# Eighteen variants of a minibinder against a DUF768 domain

The target is a DUF768 domain-containing protein from Alphaproteobacteria, and the sequence shown may be only one domain of it.

Target sequence: MDVHTTKFITDWTTEHAPPGAVRDRRVEASRLAARLLNHGATKGLEREDIEEAIGADLEFYMFQAISKAMKQHNGMSDRALRDTPRLRGTLHLSI

Starting 83-residue minibinder: SRRRLLLRMIRGLKAAEIKNADREIAEIMRIERRVREADDDDLDELIDELIAAARRLKRKVSGDDADSVQYFIDWLEAMRRRR

The two are predicted to dock like this:
């Protein structure tokens, strides 16, 4: 269990999971899994290395990650509106 | 191998951390232990038991948990049919 490999996979997946509603989570899970496999191959990682690091089937992992990203996206919308800098680039006081 | 694929699917379901169904999850984990020890020729029977246990689990859950359980069921049925 390589801690660096596990972190790489979890960080990559969080970054690349689609941030909104998807038409078919299973199709997207397969696509995301294929993208990670292609990227991992450039680093010498095979599917077995990835599944050993996450301890699970890759497509099922991606299916669950897509569901989690959808929930985080919805929750972030409310927080982001509260904490987002407002219209700083618009100066209405200059006539 | 079919055994390795099956074990990774079961561990993926456990990783979903499904709540309010501890008895049903425990039943699946008991079947997982048998999958580790079974002869390859007995795996079809264990897959059938997993499907039945997962259908009982599905009745207890909703939302994303139900979707994860349905994914698990569909995968098991596909694996069962390949042979």
């Amino acid at each position: 269990m390589d801690v660096h490999t596990t972190k790489f996979i979890t960080d990559w997946t969080t970054e690349h999971a689609p941030p909104g509603a998807v038409r078919d989570r299973r199709v997207e899970a397969s696509r995301l899994a294929a993208r990670l496999l292609n990227h991992g191959a450039t680093k010498g990682l095979e599917r077995e290395d990835i599944e050993e690091a996450i301890g699970a089937d890759l497509e099922f992992y991606m299916f669950q990650a897509i569901s989690k990203a959808m929930k985080q996206h919805n929750g972030m919308s409310d927080r982001a509106l509260r904490d987002t800098p407002r219209l700083r680039g618009t100066l209405h006081l200059s006539i | 191998s079919r055994r390795r694929l099956l074990l990774r699917m079961i561990r993926g379901l456990k990783a979903a951390e499904i709540k309010n169904a501890d008895r049903e999850i425990a039943e699946i984990m008991r079947i997982e232990r048998r999958v580790r020890e079974a002869d390859d020729d007995d795996l079809d029977e264990l897959i059938d038991e997993l499907i039945a246990a997962a259908r009982r689990l599905k009745r207890k859950v909703s939302g994303d948990d139900a979707d994860s359980v349905q994914y698990f069921i569909d995968w098991l049925e596909a694996m069962r049919r390949r042979r």

Structures and outcomes here are all computed, not measured: each effect comes from comparing how a structure prediction model rated the interfaces.

1. The first variant carried M9Q. In the parent sequence, here the starting design, M9 sat on the binder's first helix and packed against D57 and F60 of the target. The replacement was predicted to impair binding severely, and the parent was kept. Q9 still lay against the target's D57 but no longer met F60. A polar amide is probably a poorer partner than methionine for an aromatic ring.

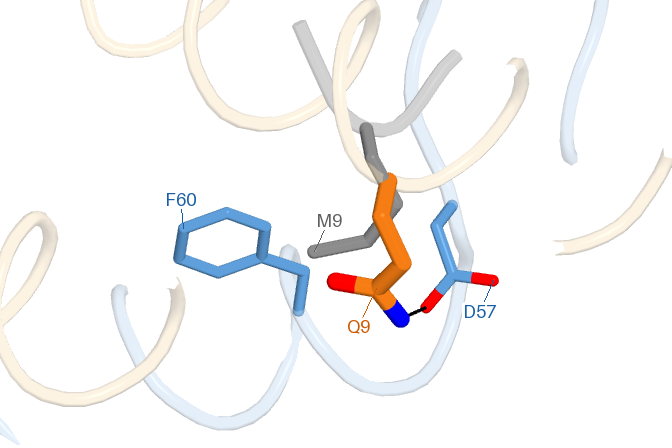
Close-up of M9Q, with the old side chain in gray, the new one in orange and target residues D57 and F60 in blue. Dashes in these pictures mark polar contacts in a single prediction; only those that persist from model to model count as bonds in the text.

2. Two replacements came together: L13Q on helix 1 and Y71W on helix 4. L13 had packed on the target's F60, and Y71 on its R26, F60 and F63. The pair was predicted to impair binding by a wide margin, so the parent sequence stood. The model gave no reliable placement for either new side chain. L13Q put a polar group where an apolar one had met F60, which may have contributed, but the two effects cannot be separated.

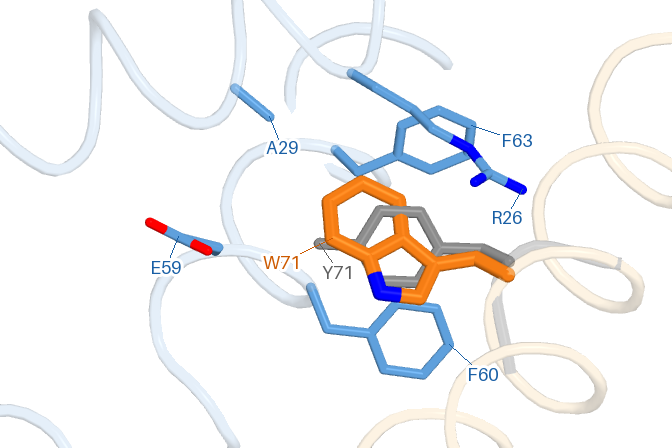
Close-up of Y71W, with target residues R26, A29, E59, F60 and F63.

3. This variant tested G12V. G12, on helix 1, had no side chain to offer, but its backbone hydrogen-bonded to Q64 of the target. Binding was predicted to suffer heavily, and the parent was retained. The position of V12 could not be trusted, so there are no new contacts to read. The likely problem is size: valine adds bulk where the parent had none.

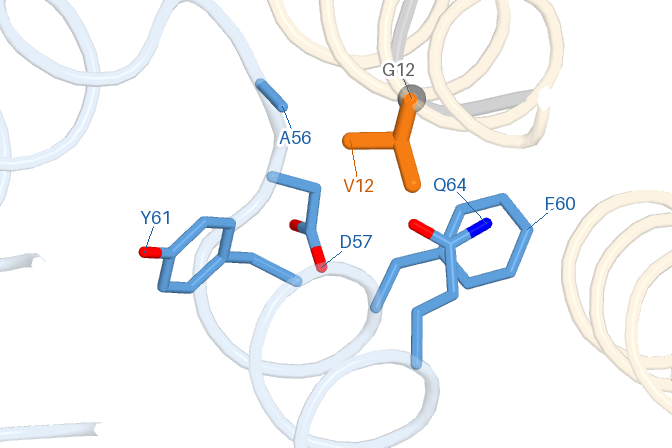
Close-up of G12V, laid onto the earlier design's pose, with target residues A56, D57, F60, Y61 and Q64.

4. A16I and Y71L were made together. A16, on helix 1, had only a slight contact with the target's Q64, while Y71 packed on R26, F60 and F63 of the target. The model predicted a large loss of binding, and the parent sequence remained in place. Neither new residue was placed with confidence. Leucine lacks tyrosine's aromatic ring and isoleucine is larger than alanine. Either change could have hurt, and this variant does not say which did.

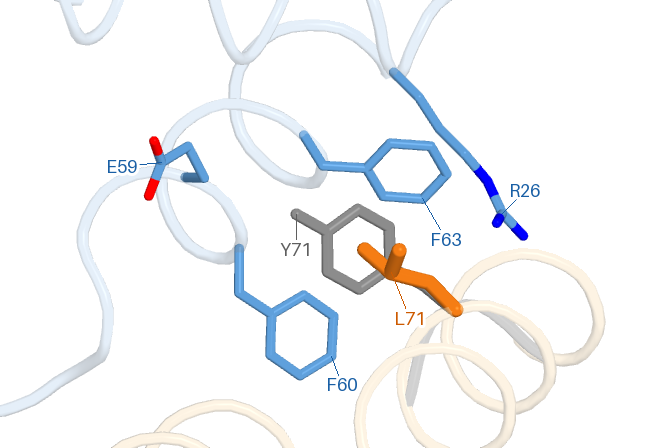
Close-up of Y71L, laid onto the earlier design's pose, with target residues R26, E59, F60 and F63.

5. Here R4E was paired with Y71Q. R4, near the start of helix 1, had formed a salt bridge with the target's E48; Y71 had its contacts with R26, F60 and F63. The double replacement was predicted to impair binding strongly and was not carried forward. The modelled positions of E4 and Q71 were too uncertain to interpret. R4E reversed the charge facing an acidic residue, and Y71Q removed an aromatic ring, so both are plausible culprits.

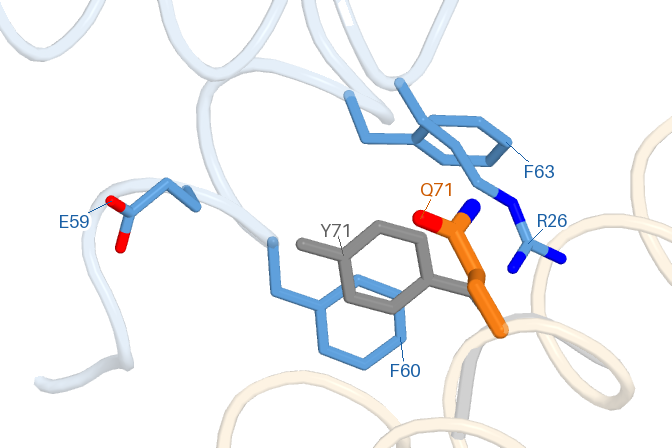
Close-up of Y71Q, laid onto the earlier design's pose, with target residues R26, E59, F60 and F63.

6. M9R returned to the methionine that packed on D57 and F60 of the target. It was predicted to weaken binding greatly, leaving the parent unchanged. R9 kept both contacts and even gained a salt bridge with the target's D57, while the binder's D64 lost its packing on K71. The new charge pair evidently did not compensate, perhaps because a charged side chain had replaced an apolar one beside F60.

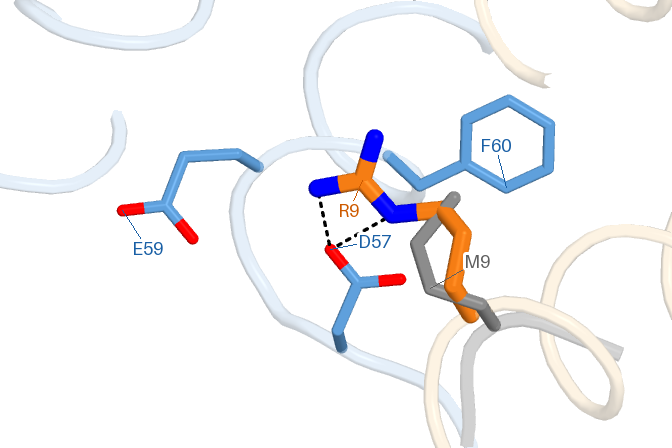
Close-up of M9R, with target residues D57, E59 and F60.

7. S68I was a single replacement on helix 4. S68 had made only light contact with F60, F63 and Q64 of the target. The variant was predicted to improve binding, and I68 was carried forward into the parent sequence. The isoleucine packed properly on all three of those residues. A larger, apolar side chain likely suits the two phenylalanines better than a small, polar serine.

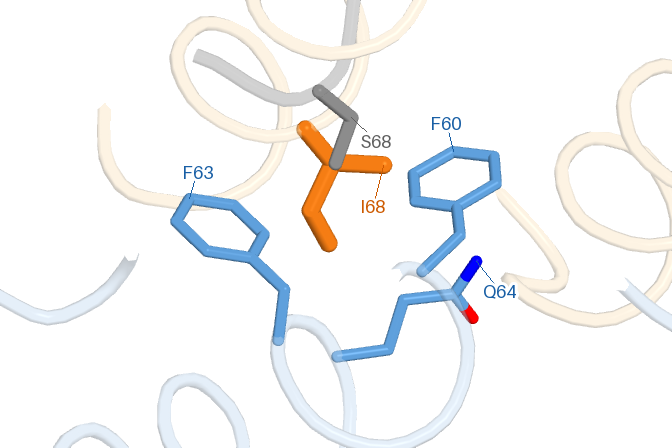
Close-up of S68I, with target residues F60, F63 and Q64.

8. G12S was combined with Q70W. G12 supplied the backbone hydrogen bond to the target's Q64, and Q70, on helix 4, only brushed R26. Predicted binding fell sharply, and the parent was kept. S12 packed on the target's A56 and F60, and its side chain hydrogen-bonded to the backbone of D57; W70 still did little more than graze R26. A16 gained packing on F60, but L13 and F72 lost theirs, and the binder's D64 lost its salt bridge with R25. The new contacts probably came at the expense of better ones, though neither replacement can be blamed alone.

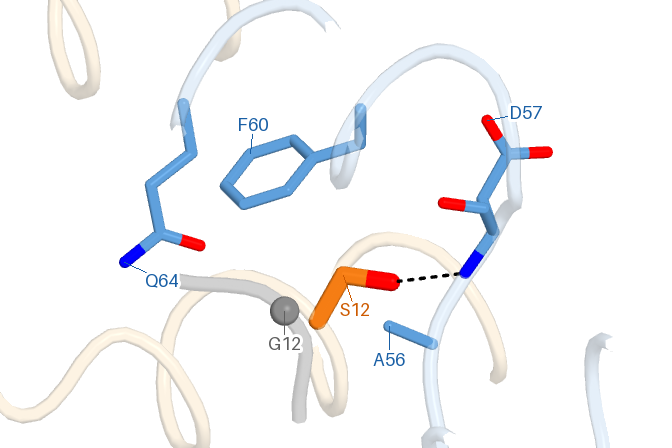
Close-up of G12S, with target residues A56, D57, F60 and Q64.

9. A78R lay toward the end of helix 4, where A78 had no steady contact with the target. Predicted binding was essentially unchanged, and the replacement was not adopted. R78 came near the target's R26, placing two positive charges close together. That is unfavorable in principle, but any cost was too small to show.

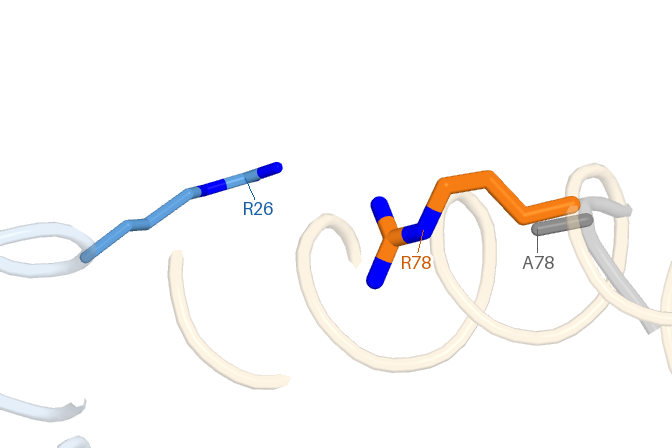
Close-up of A78R, with target residue R26.

10. G12R and Y71N were introduced together, altering the glycine whose backbone hydrogen-bonded to the target's Q64 and the tyrosine that packed on R26, F60 and F63. The variant was predicted to impair binding drastically, and the parent sequence held. Neither side chain had a dependable modelled position. Arginine is far bulkier than glycine, and asparagine is smaller and more polar than tyrosine; the result cannot be divided between them.

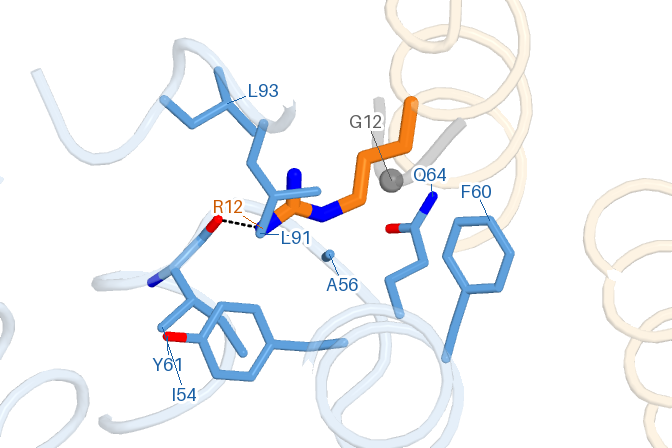
Close-up of G12R, with target residues I54, A56, F60, Y61, Q64, L91 and L93.

11. M9Y replaced the methionine on D57 and F60 of the target with an aromatic residue. It was predicted to be much worse for binding, so M9 stayed. Y9 nevertheless packed on both target residues and added a hydrogen bond to D57. The contacts therefore do not explain the loss; tyrosine's greater bulk is one possibility.

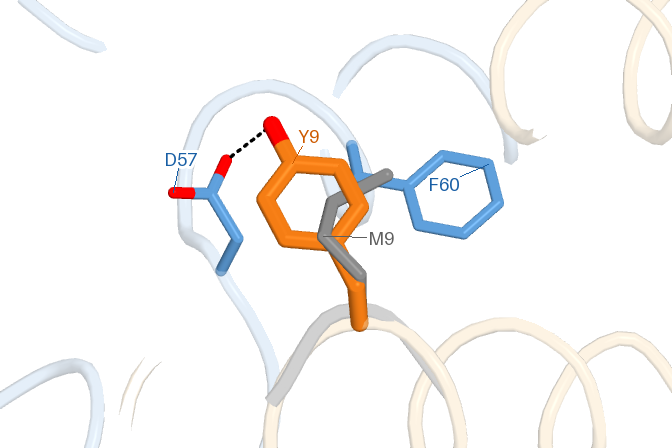
Close-up of M9Y, with target residues D57 and F60.

12. D64Y and D67Y changed two acidic residues on helix 4. Both had formed salt bridges with the target's R25; D64 also packed on S67 and K71, and D67 on R25. The pair was predicted to impair binding, clearly but less drastically than the M9 replacements, and was dropped. Y64 packed on the target's M70 and K71 and hydrogen-bonded to N74, while Y67 packed on R25 and F63. The probable cost was that R25 lost both acidic partners at once.

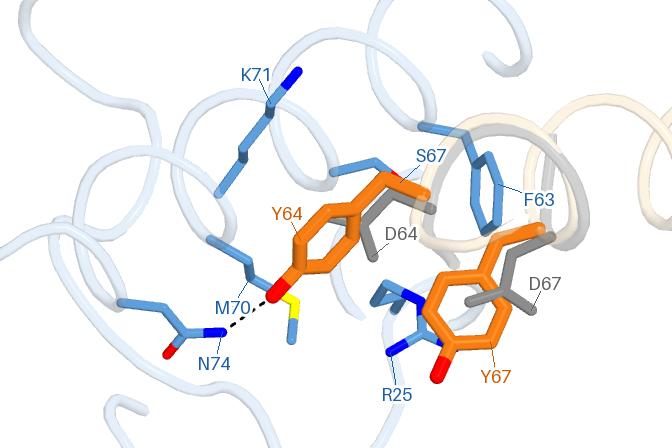
Close-up of D64Y and D67Y, with target residues R25, F63, S67, M70, K71 and N74.

13. R36V, on helix 2, was made with D64T, on helix 4. R36 had no steady contact with the target, whereas D64 had its salt bridge with R25 and its packing on S67 and K71. Together they were predicted to improve binding, and both entered the parent sequence. V36 still made no steady contact. T64 packed only on the target's S67, and the backbone of A16 gained a hydrogen bond to K68. D67 could still pair with R25, which may be why losing the charge at 64 was tolerated, but the contacts do not show which replacement brought the gain.

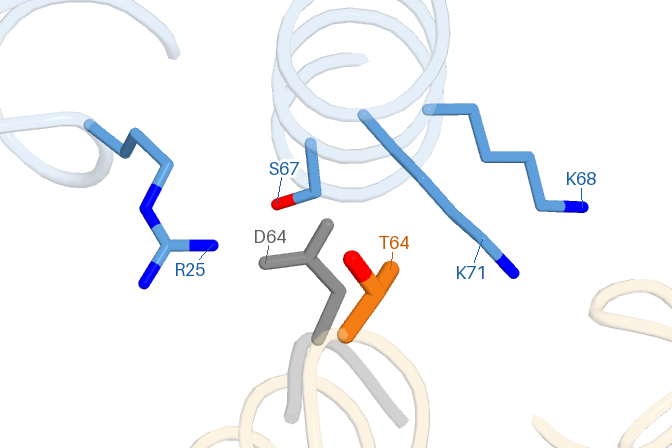
Close-up of D64T, with target residues R25, S67, K68 and K71.

14. G12Y was paired with I68V. G12 made its backbone hydrogen bond to the target's Q64, and I68 packed on F60, F63 and Q64. Binding was predicted to deteriorate badly, and the parent was retained. Neither new residue could be placed confidently. I68V is a modest trim, while G12Y adds a large ring, so position 12 is the likelier source of the loss, though this variant does not prove it.

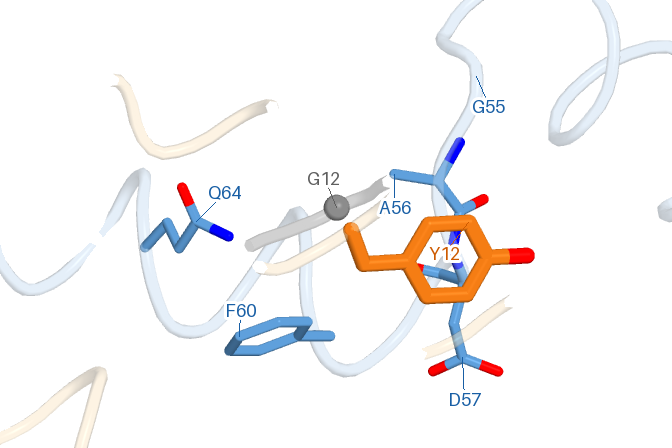
Close-up of G12Y, with target residues G55, A56, D57, F60 and Q64.

15. R8L changed a helix 1 residue that packed on E51, A56 and D57 of the target and shared a backbone-to-backbone hydrogen bond with D57. The prediction was nearly level with the parent, and R8 was kept. L8 preserved all of these contacts, and R4 gained a salt bridge with the target's E51. The packing here apparently does not depend on arginine's charge.

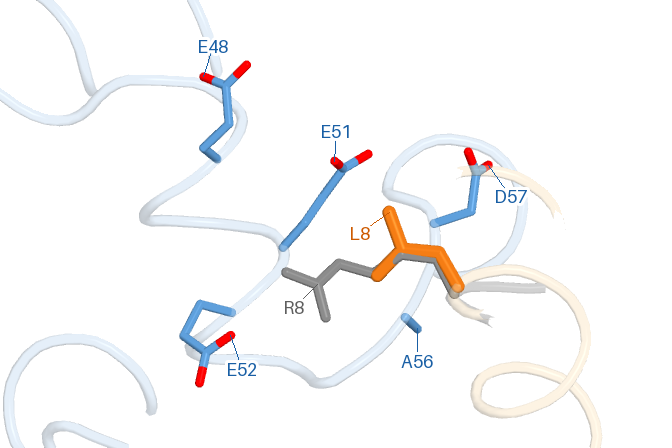
Close-up of R8L, with target residues E48, E51, E52, A56 and D57.

16. A78R was tried again, now in the parent carrying V36, T64 and I68. A78 still had no steady contact with the target. The replacement made no appreciable difference to predicted binding and was left out. R78 again sat near R26 of the target, a like-charge approach with no visible benefit or penalty.

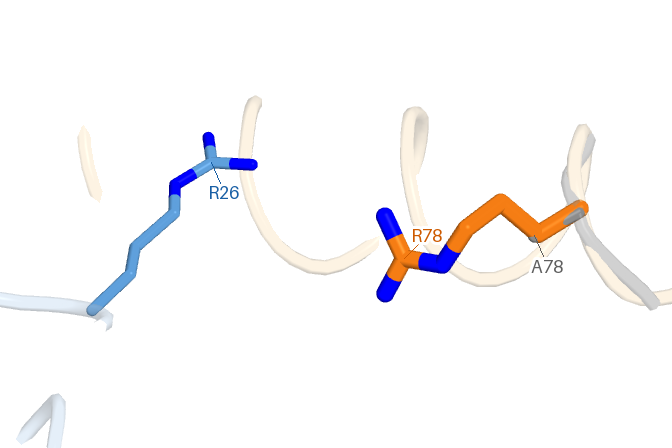
Close-up of A78R in the later parent sequence, with target residue R26.

17. M9D put an acid in place of the methionine that packed on D57 and F60 of the target. It was predicted to impair binding severely, and the parent remained. D9 still touched both residues, but its negative charge lay close to that of D57, and R8 lost its backbone hydrogen bond with D57. Repulsion between the two acids is a likely contributor.

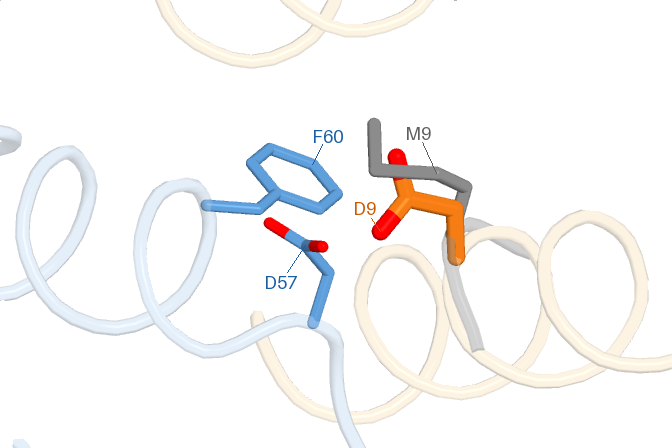
Close-up of M9D, with target residues D57 and F60.

18. T64W and D74Y were both on helix 4. T64 had packed on the target's S67, and D74 had formed a salt bridge with R26. The combination was predicted to weaken binding profoundly and was rejected. W64 packed on R25, M70 and K71 of the target, and Y74 on R26, but the salt bridge was gone, as was the A16 backbone hydrogen bond to K68. Losing the acid opposite R26 probably hurt, though the share due to tryptophan is unknown.

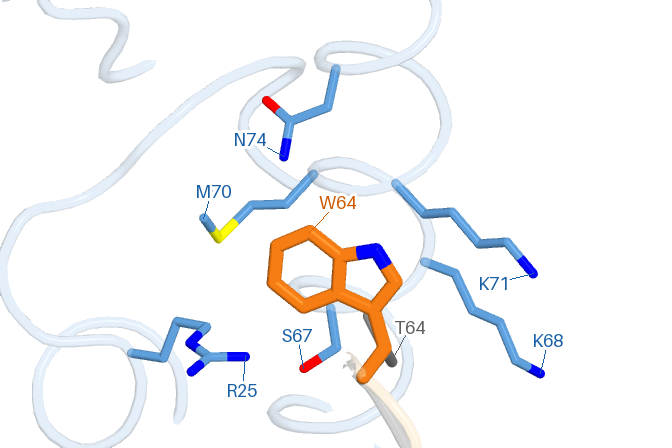
Close-up of T64W, with target residues R25, S67, K68, M70, K71 and N74.

The best design overall was therefore the parent sequence left after the last variant. It carries R36V, D64T and S68I, and is predicted to bind far better than the starting design.

Final design: SRRRLLLRMIRGLKAAEIKNADREIAEIMRIERRVVEADDDDLDELIDELIAAARRLKRKVSGTDADIVQYFIDWLEAMRRRR

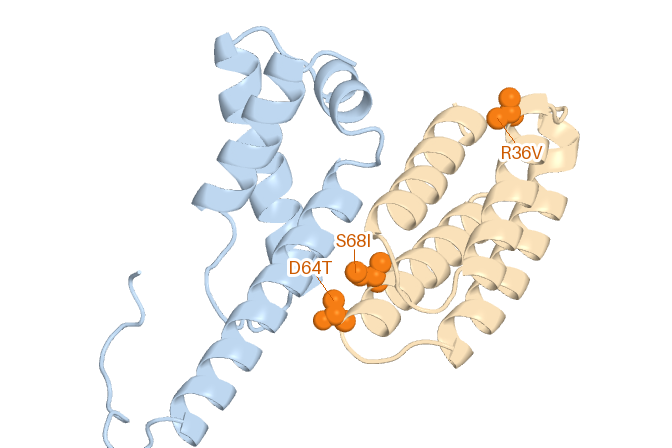
The whole final complex, with the target in pale blue, the binder in pale orange and the side chains that differ from the start as orange spheres.

## What this target wants from a binder

The predictions favor an apolar patch on helices 1 and 4, built around the target's F60 and F63. M9 is the best-tested part of it: glutamine, arginine, tyrosine and aspartate each failed there alone, even when contacts survived. I68 is the clearest gain, since S68I was tested by itself. L13, Y71 and F72 also pack on F60. Keeping leucine at 13 and tyrosine at 71 is sensible, but their replacements always came with others, and F72 was never changed.

Position 12 favors glycine. Valine alone was heavily penalized, and serine, arginine and tyrosine fared no better in combinations. Close to the target's Q64, added side chains look risky.

Acids suit the target's R25 and R26. The predictions favor keeping D67 and D74 for these roles, although each was replaced only alongside another residue. Position 64 need not be acidic while D67 remains: threonine was accepted together with R36V, whereas variants with tyrosine or tryptophan there did worse, again in company.

Position 8 accepts arginine or leucine, and arginine at 78 adds nothing. The main things to avoid are polar or charged replacements at M9, bulk at G12, and giving up the acids facing R25 and R26 for aromatic contacts. A new hydrogen bond or salt bridge is not enough to justify a change if it disturbs the packing around F60.